Side-chain replacements in an antibody Fv against a CoA-binding domain-containing protein

The target is a bacterial CoA-binding domain-containing protein: MAQNPSNEVRRQLLEDAKTIAVVGLSNKPDRTSYMVSQAMQNVGYKIIPVNPVIAGETVLGEKVVASLSEIDQPVDIVDVFRRSEDMMPVAEDALKMQHKPKVFWMQQGIANEDAAKLVADQGIEVVQDMCIKVDHALLRVGK

The starting Fv, with VH and VL each numbered sequentially, is: VH: QVQLVQSGAEVKKPGSSVKVSCKASGGQDLDDLFHWVRQAPGQGLEWIGRINENSGATNYNQKFKGRATITADKSTSTAYMELSSLRSEDTAVYYCARIDENGGYALDYWGQGTLVTVSS VL: QIQLTQSPSSLSASVGDRVTITCSASSSNYYFYWYQQKPGKAPKAWIYYASSLQSGVPSRFSGSGSGTDYTLTISSLQPEDFATYYCQQLKGALFTFGGGTKVEIK

Structure prediction before any mutation:
Amino acid sequence: MAQNPSNEVRRQLLEDAKTIAVVGLSNKPDRTSYMVSQAMQNVGYKIIPVNPVIAGETVLGEKVVASLSEIDQPVDIVDVFRRSEDMMPVAEDALKMQHKPKVFWMQQGIANEDAAKLVADQGIEVVQDMCIKVDHALLRVGK
Amino acid sequence: QVQLVQSGAEVKKPGSSVKVSCKASGGQDLDDLFHWVRQAPGQGLEWIGRINENSGATNYNQKFKGRATITADKSTSTAYMELSSLRSEDTAVYYCARIDENGGYALDYWGQGTLVTVSS
Amino acid sequence: QIQLTQSPSSLSASVGDRVTITCSASSSNYYFYWYQQKPGKAPKAWIYYASSLQSGVPSRFSGSGSGTDYTLTISSLQPEDFATYYCQQLKGALFTFGGGTKVEIK
């Protein structure tokens, strides 16, 4: 069973990151995925929305791409708002990215040990069942 | 419970237009999109396009570009599909469909269908 | 442009038979689905992500495949399984359906 990285490791990963690809980002402003991603954008991260059904639309001022593998720029964190049982396709897509991400981050309430093992075996740090916005605030990232 | 209720059957002349409606109710589990799919008698399913009811953004199957217009009224949770320059080949059942927001991106919810008959 | 080639277009089978339906996609991805449709009814999402059964789908159904070649298998056909089955791919925000396979009682 993969353990989440320590507070110090997560703080460092968040401090080093610049670009976050958000899988399952809703275009409904009252959804958790939208509010969390907006909060991360407001503290300086570039957000790349990933959602196959609304590809080509604009969310949070950014063009939505259909898949992680379509992203042609470096991504530091893959931030996932998909159900735990839907995680394997996301993990496999992450492994097809032109630039390997440093972190595969499953949001609060989301965990998948098979997906975690798959990406961890390729040297990607895994965070499960944790809200990136709350963690960023509590770890005092960027102080 | 999610329900998609479509307008009633229509009989049209070639060259005219038809506008079919789809009203969603019970939709806390729905995404923002209304999809339109048609099925000619004895034939397969054909995706026409979709609209985001919040942004108004649309995508169309290339086959229907220039003839299909999809619109929505967010205040009533109703989408419309208008098909112009009708021909006999446009005789079909027209379905609206929507995705469960928490699901796997399949078309999970379907309306009852609207038969559009184009008589020559 | 995405194309799905589904075969056969129809088949006749007896209760208890093993049935296999194929679908070939012009390009690959994980967003591959199967739908069941009975006469006079709207389609139902049946298999997600090529292999994950929708809740309530009997275990005699299975889906498999990767890349461009996908199958739906019914291990022992039952009377309620006589229907038309459609494959569908979601790519680039476009929904593309296969031509369908009608499974008829013999």
């Amino acid at each position: 069973m993969a353990q989440n990285p320590s507070n110090e490791v997560r703080r460092q990963l968040l401090e080093d990151a610049k670009t976050i690809a958000v899988v399952g980002l809703s275009n409904k402003p009252d959804r958790t995925s939208y509010m969390v991603s907006q909060a991360m954008q407001n503290v300086g991260y570039k957000i790349i929305p990933v959602n196959p059904v609304i590809a080509g639309e604009t969310v949070l001022g950014e063009k939505v791409v259909a898949s992680l593998s379509e992203i042609d720029q470096p991504v530091d964190i893959v931030d996932v708002f998909r159900r735990s049982e839907d995680m394997m396709p996301v993990a496999e897509d992450a492994l097809k990215m032109q630039h390997k991400p440093k972190v595969f981050w499953m949001q609060q309430g989301i965990a998948n040990e098979d997906a975690a093992k798959l990406v961890a075996d390729q040297g990607i740090e895994v965070v499960q069942d944790m809200c990136i916005k709350v963690d960023h605030a509590l770890l005092r990232v960027g102080k | 419970q999610v329900q998609l209720v479509q307008s009633g059957a229509e009989v049209k002349k070639p060259g005219s237009s038809v506008k079919v409606s789809c009203k969603a109710s019970g939709g806390q589990d729905l995404d923002d999109l209304f999809h339109w799919v048609r099925q000619a008698p004895g034939q397969g399913l054909e995706w026409i396009g979709r609209i985001n009811e919040n942004s108004g953004a649309t995508n169309y199957n290339q086959k229907f570009k220039g003839r299909a217009t999809i619109t929505a009224d967010k205040s009533t949770s109703t989408a419309y599909m208008e098909l112009s320059s009708l021909r006999s080949e446009d005789t079909a059942v027209y379905y609206c469909a929507r995705i469960d927001e928490n699901g796997g991106y399949a078309l999970d919810y379907w309306g009852q269908g609207t038969l559009v008959t184009v008589s020559s | 442009q995405i194309q799905l080639t589904q075969s056969p277009s129809s088949l006749s089978a007896s209760v208890g038979d093993r049935v296999t339906i194929t679908c070939s996609a012009s390009s690959s991805n994980y967003y591959f689905y199967w739908y069941q449709q009975k006469p006079g009814k709207a389609p139902k999402a049946w298999i997600y992500y090529a292999s994950s059964l929708q809740s309530g789908v009997p275990s005699r159904f299975s889906g498999s495949g990767s890349g461009t070649d996908y199958t739906l298998t019914i291990s022992s056909l039952q009377p309620e399984d006589f229907a038309t089955y459609y494959c569908q791919q979601l790519k680039g925000a476009l929904f593309t359906f296969g031509g369908g396979t009608k499974v008829e009682i013999k």

All structures and outcomes here are model predictions, and none comes from an experiment.

Q: Is the VH p.Asp32Thr/p.Tyr105Asn mutant predicted to bind the target more tightly than the starting design?

A: No; predicted binding is far weaker, and both replacements are dropped. In the starting design, VH Asp32 in CDR-H1 hydrogen-bonds to target Asn27 and forms a salt bridge with target Lys28. VH Tyr105 in CDR-H3 lies against target Pro52, Val53 and Arg82, hydrogen-bonding to the arginine. The mutant cannot be placed reliably on the target, so losing the charge, the ring or both could be responsible.

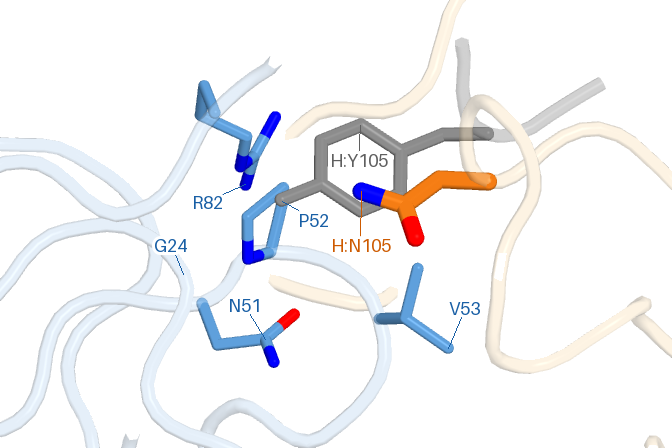
VH p.Tyr105Asn near target Pro52, Val53 and Arg82, with the old side chain gray, the new one orange and target residues blue. Dashes in these pictures mark polar contacts in a single prediction; only those that persist from model to model count as bonds in the text.

Q: A quick check on VH p.Leu33Thr: gain, loss or wash?

A: A large predicted gain, making this the best design so far. In CDR-H1, VH Leu33 touches target Val53 and Ile54, while the smaller threonine reaches only Val53. VL Tyr31 gains a hydrogen bond to the backbone of target Ala66, but CDR-L3 loses contacts with target Pro52 and Val53. These changes do not readily explain the improvement.

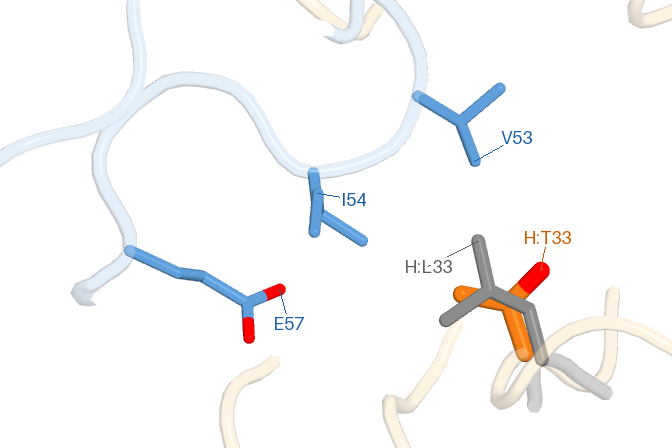
VH p.Leu33Thr beside target Val53, Ile54 and Glu57.

Q: Does VH p.Gly103Gln/p.Gly104Tyr hurt or help binding?

A: It hurts predicted binding badly, so both glycines stay. The backbone of VH Gly103 hydrogen-bonds to target Arg82, and VH Gly104 grazes target Arg82, Arg83 and Asp86. The mutant yields no trustworthy complex. This stretch of CDR-H3 may lack room for large side chains, or need a backbone shape that favors glycine.

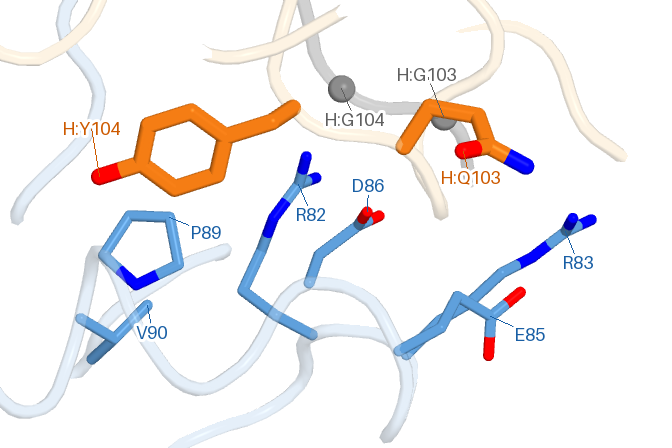
VH p.Gly103Gln/p.Gly104Tyr near target Arg82, Arg83 and Asp86.

Q: What is the verdict on VH p.Asp32Thr/VL p.Gly92Ser: tighter, looser or the same?

A: Tighter in the prediction, and both replacements carry forward. VH Thr32 gives up the salt bridge to target Lys28 but still rests against it, and also contacts and hydrogen-bonds to target Asn27. In CDR-L3, VL Ser92 brushes the target where glycine makes no lasting contact, and VL Ala93 regains a backbone hydrogen bond with target Pro52. Neither replacement can be credited alone.

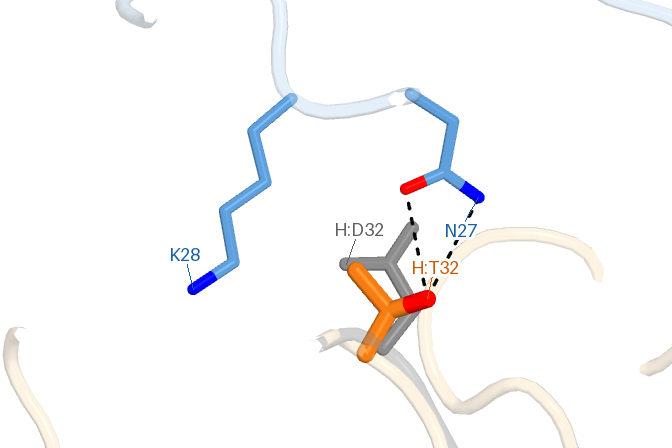
VH p.Asp32Thr beside target Asn27 and Lys28.

Q: Does VH p.Asn54Ser/VH p.Asn102Asp/VL p.Ser92Gly at least equal the best design so far?

A: Yes, it roughly matches it in predicted binding, but is not adopted. In CDR-H3, VH Asp102 trades a backbone hydrogen bond to target Arg83 for a salt bridge with target Arg31. VH Ser54 in CDR-H2 only skims target Asn27, VL Gly92 loses the serine's light contacts, and VL Tyr49 gains a hydrogen bond to target Arg82. The effects may cancel, or each may be small.

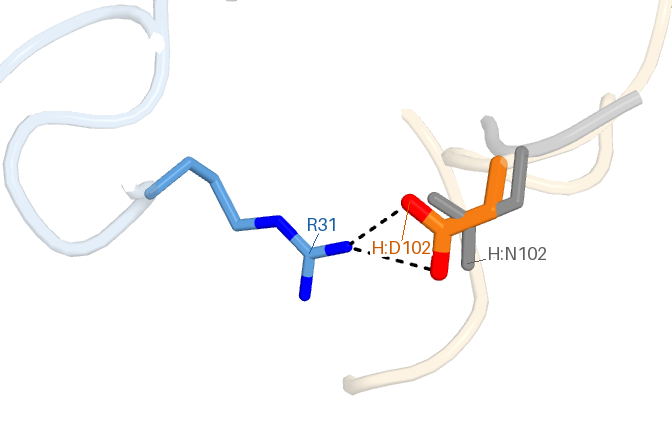
VH p.Asn102Asp beside target Arg31.

Q: Does VH p.Tyr105Pro/VL p.Tyr48Val bind more tightly than the best design so far?

A: No; computed binding is weaker, and both tyrosines stay. VH Tyr105 covers target Asn51, Pro52, Val53 and Arg82, whereas proline meets only Val53, and VH Gly103 loses its bond to target Arg82. Framework position VL 48 has only marginal contact either way. That suggests the proline is the costlier replacement, though it is not tested alone.

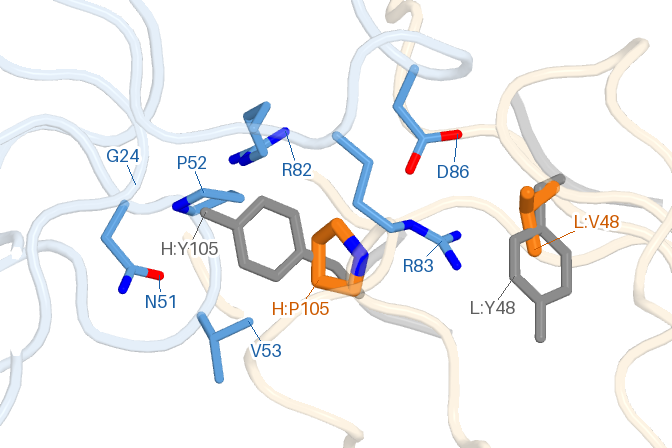
VH p.Tyr105Pro/VL p.Tyr48Val near target Pro52, Val53, Arg82, Arg83 and Asp86.

Q: Is VH p.Asp31Gly/p.Thr33Leu/p.Asn54Leu a gain, a loss or a wash?

A: A predicted gain, and this becomes the best design so far. VH Leu33 again reaches target Ile54, and VH Leu54 settles against target Asn27, which the asparagine only brushes. VH Gly31 makes little contact itself, but nearby CDR-H1 backbone bonds shift: VH Gln28 and Asp29 bond to target Lys28 and Arg31 respectively, while VH Leu30 loses its bond to target Lys28. Since threonine fares far better at VH 33 in the earlier single replacement, the gain may come despite the returning leucine.

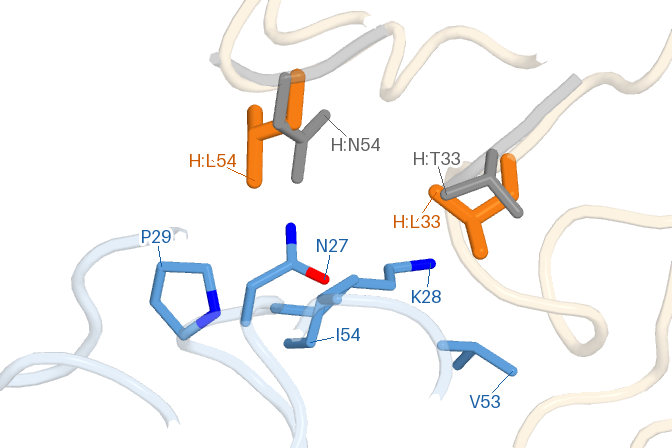
VH p.Thr33Leu/p.Asn54Leu near target Asn27, Val53 and Ile54.

Q: Does VH p.Asn52Tyr/VL p.Tyr30Asn help or hurt?

A: It greatly hurts modelled binding and is set aside. In CDR-H2, VH Tyr52 touches target Asn27, Ile54 and Glu57 but lacks the asparagine's hydrogen bond to Glu57. In CDR-L1, VL Tyr30 spreads over the target's helical Pro89, Glu92, Asp93 and Lys96 and hydrogen-bonds to the lysine, whereas the shorter asparagine hardly reaches that surface. Either loss could matter.

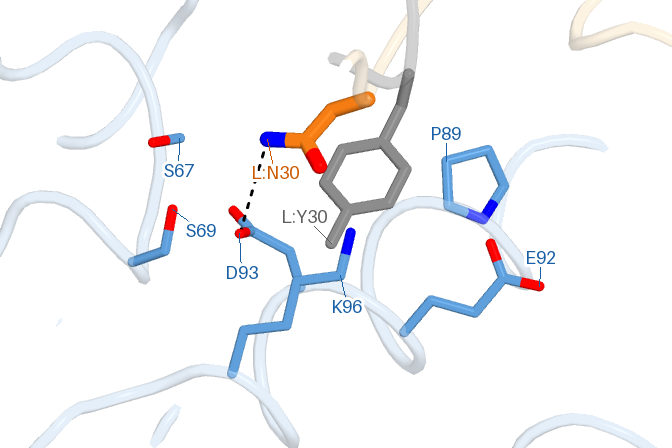
VL p.Tyr30Asn near target Pro89, Glu92, Asp93 and Lys96.

Q: Is binding tighter, looser or the same with VH p.Thr32Tyr/p.Ser55Tyr?

A: Far looser by prediction, so neither is kept. VH Tyr32 stays against target Lys28 but loses the hydrogen bond to target Asn27. In CDR-H2, VH Tyr55 gives up the serine's bond to target Glu57 for one to the backbone of target Asn27, and VH Leu54 loses its contact there. Small hydroxyl side chains seem to fit these polar loops better than bulky rings.

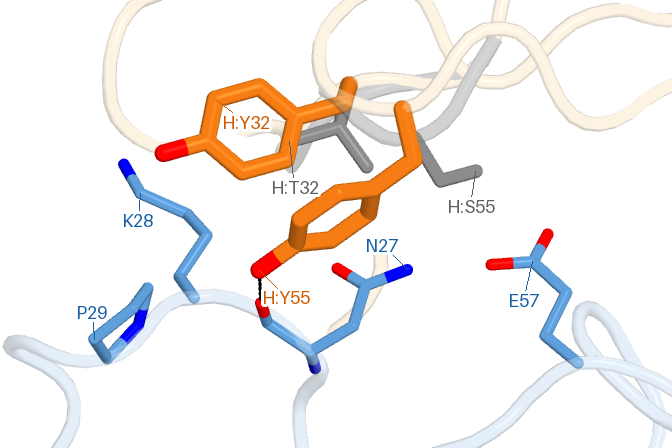
VH p.Thr32Tyr/p.Ser55Tyr near target Asn27, Lys28 and Glu57.

Q: With the best design so far as the bar, does VH p.Thr32Asn/p.Glu101Pro clear it?

A: No, its predicted binding falls far short, and it is dropped. VH Glu101 in CDR-H3 hydrogen-bonds to target Ser26, pairs its charge with target Arg31 and bonds through its backbone to target Arg82. Proline, uncharged and conformationally restricted, keeps none of these. VH Asn32 also loses the bond to target Asn27, so the cost may be shared.

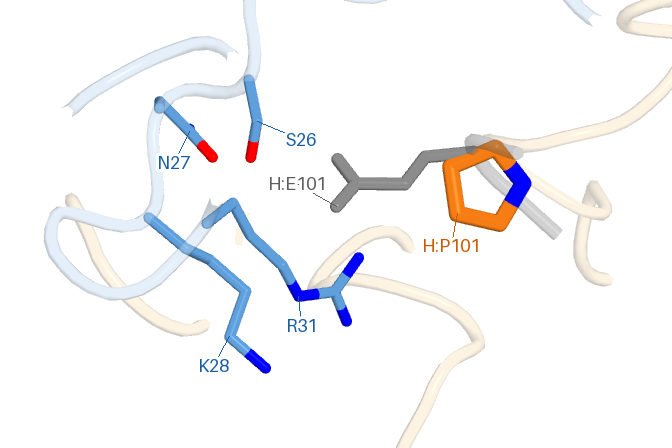
VH p.Glu101Pro near target Ser26 and Arg31.

Q: Does VL p.Tyr31Val bind more tightly than the best design so far?

A: No; binding is predicted to weaken, and the tyrosine stays. Its ring, in CDR-L1, rests on target Pro52, a pairing that generally suits aromatic side chains. Valine appears too short to hold that contact, and neighboring VL Tyr30 also loses its packing against target Glu92.

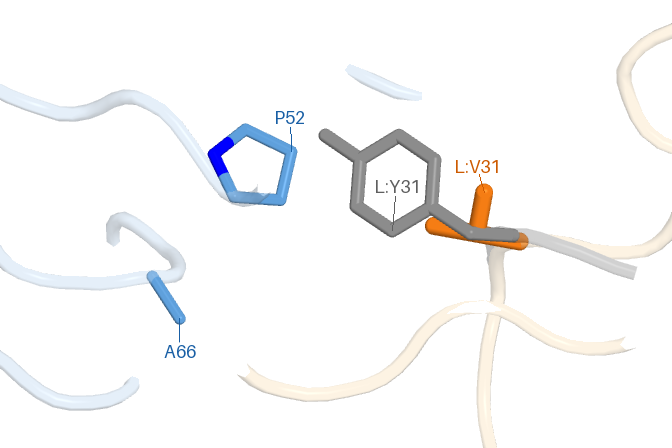
VL p.Tyr31Val beside target Pro52 and Ala66.

Q: Gain, loss or wash for VH p.Gly103Ala?

A: A wash in predicted binding, so glycine is retained. Alanine preserves the backbone hydrogen bond to target Arg82, although VL Tyr30 loses its hold on target Lys96. A methyl group apparently fits here, so glycine itself does not seem essential.

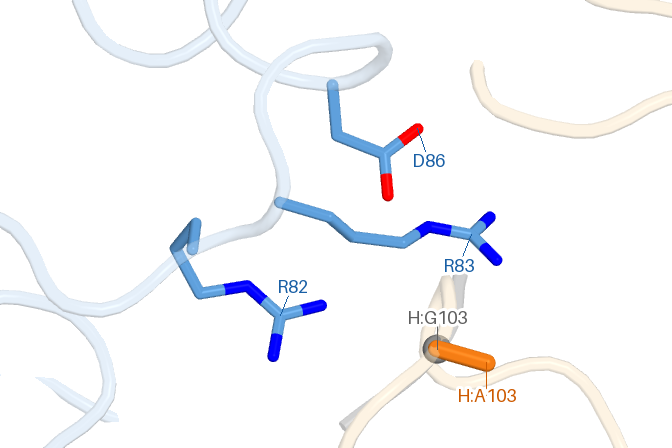
VH p.Gly103Ala beside target Arg82, Arg83 and Asp86.

Q: Does VH p.Asp31Gly's reversal, VH p.Gly31Asp, hurt or help?

A: It hurts computed binding, and glycine stays. Neither residue makes much contact, but with aspartate the backbone bonds from VH Gln28 and Asp29 to target Lys28 and Arg31 disappear, and the one from VH Leu30 returns. VH Tyr105 also loses its hydrogen bond to target Arg82. This isolates a benefit of VH Gly31, probably through the loop shape it allows.

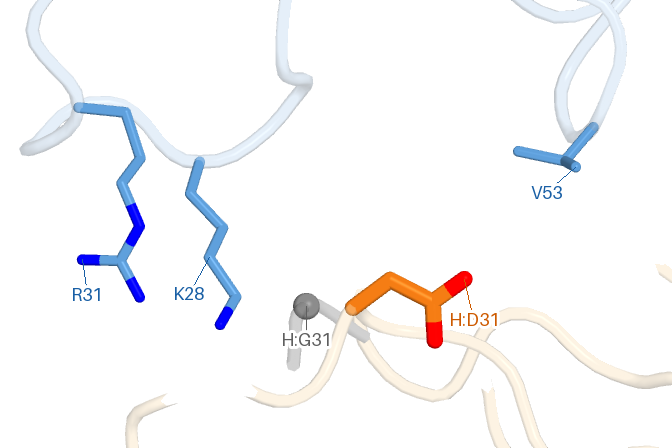
VH p.Gly31Asp near target Lys28, Arg31 and Val53.

Q: What is the verdict on VH p.Tyr105Leu: tighter, looser or the same?

A: About the same in the prediction, and tyrosine is kept. Leucine lies against target Pro52, Val53 and Arg82 as tyrosine does, without the hydrogen bond. Nonpolar coverage therefore seems to matter more than the hydroxyl, consistent with the poorer mutants carrying asparagine or proline here.

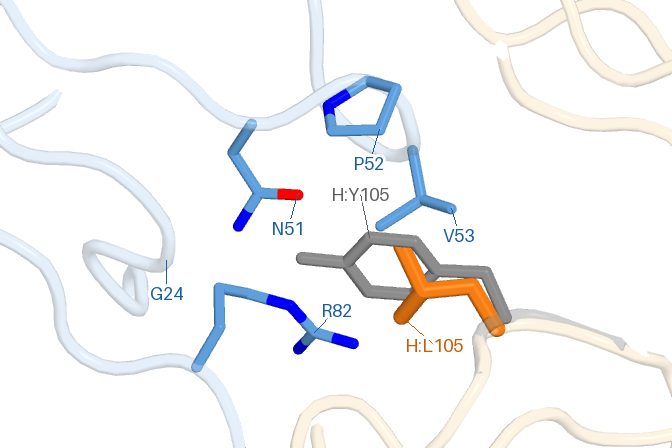
VH p.Tyr105Leu near target Pro52, Val53 and Arg82.

Q: Is VH p.Gly104Trp/VL p.Ala93Leu at least as good as the best design so far?

A: No, predicted binding falls far below it, and neither replacement is kept. VH Gly104 sits close to target Arg82, Arg83 and Asp86, and VL Ala93 shares a backbone hydrogen bond with target Pro52. Added bulk could crowd either site, but the mutant's placement is too uncertain to tell.

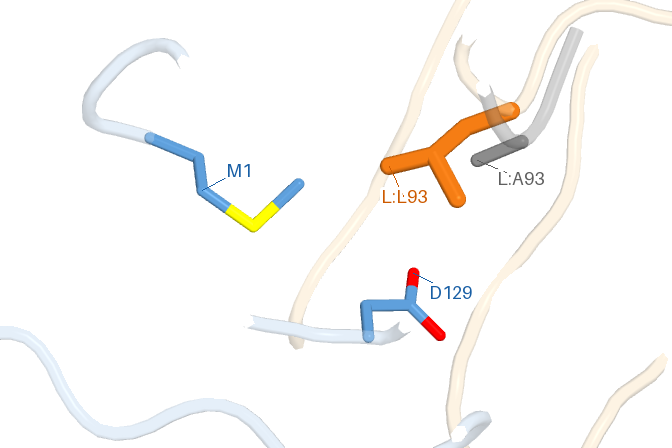
VL p.Ala93Leu with target Met1 and Asp129, the old binder overlaid on the new pose.

The best design overall carries VH p.Asp31Gly/p.Asp32Thr/p.Asn54Leu and VL p.Gly92Ser, and is predicted to bind far better than the starting design: VH: QVQLVQSGAEVKKPGSSVKVSCKASGGQDLGTLFHWVRQAPGQGLEWIGRINELSGATNYNQKFKGRATITADKSTSTAYMELSSLRSEDTAVYYCARIDENGGYALDYWGQGTLVTVSS VL: QIQLTQSPSSLSASVGDRVTITCSASSSNYYFYWYQQKPGKAPKAWIYYASSLQSGVPSRFSGSGSGTDYTLTISSLQPEDFATYYCQQLKSALFTFGGGTKVEIK

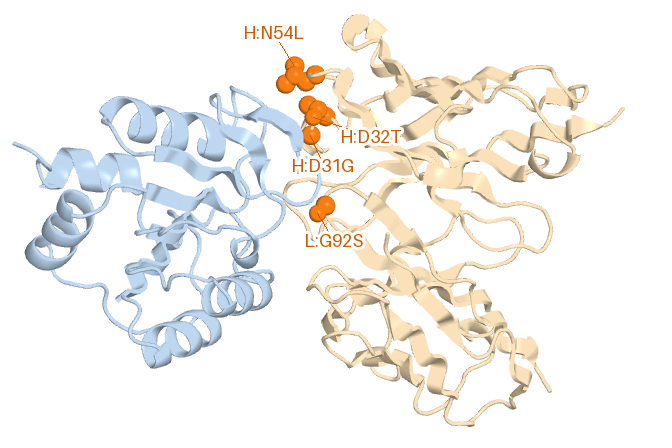
The whole final complex, with the target pale blue, the binder pale orange and side chains that differ from the start as orange spheres.

The predictions favor a binder that covers target Pro52 and Val53 with sizeable nonpolar surfaces: tyrosine at VL 31 and tyrosine or leucine at VH 105. VH 33 is less settled, since threonine wins alone but the final design has leucine. They also favor glycine over aspartate at VH 31, where the nearby backbone meets target Lys28 and Arg31.

On the less direct evidence of combined replacements, they favor small hydrogen-bonding side chains facing target Asn27 (VH Thr32) and target Glu57 (VH Asn52 and Ser55), an acid facing target Arg31 (VH Glu101), and a broad ring on the target helix (VL Tyr30). They point to keeping VH 103, VH 104 and VL 93 small, and to avoiding proline at VH 101 and 105, tyrosine at VH 32, 52 and 55, and short side chains at VL 30 and 31.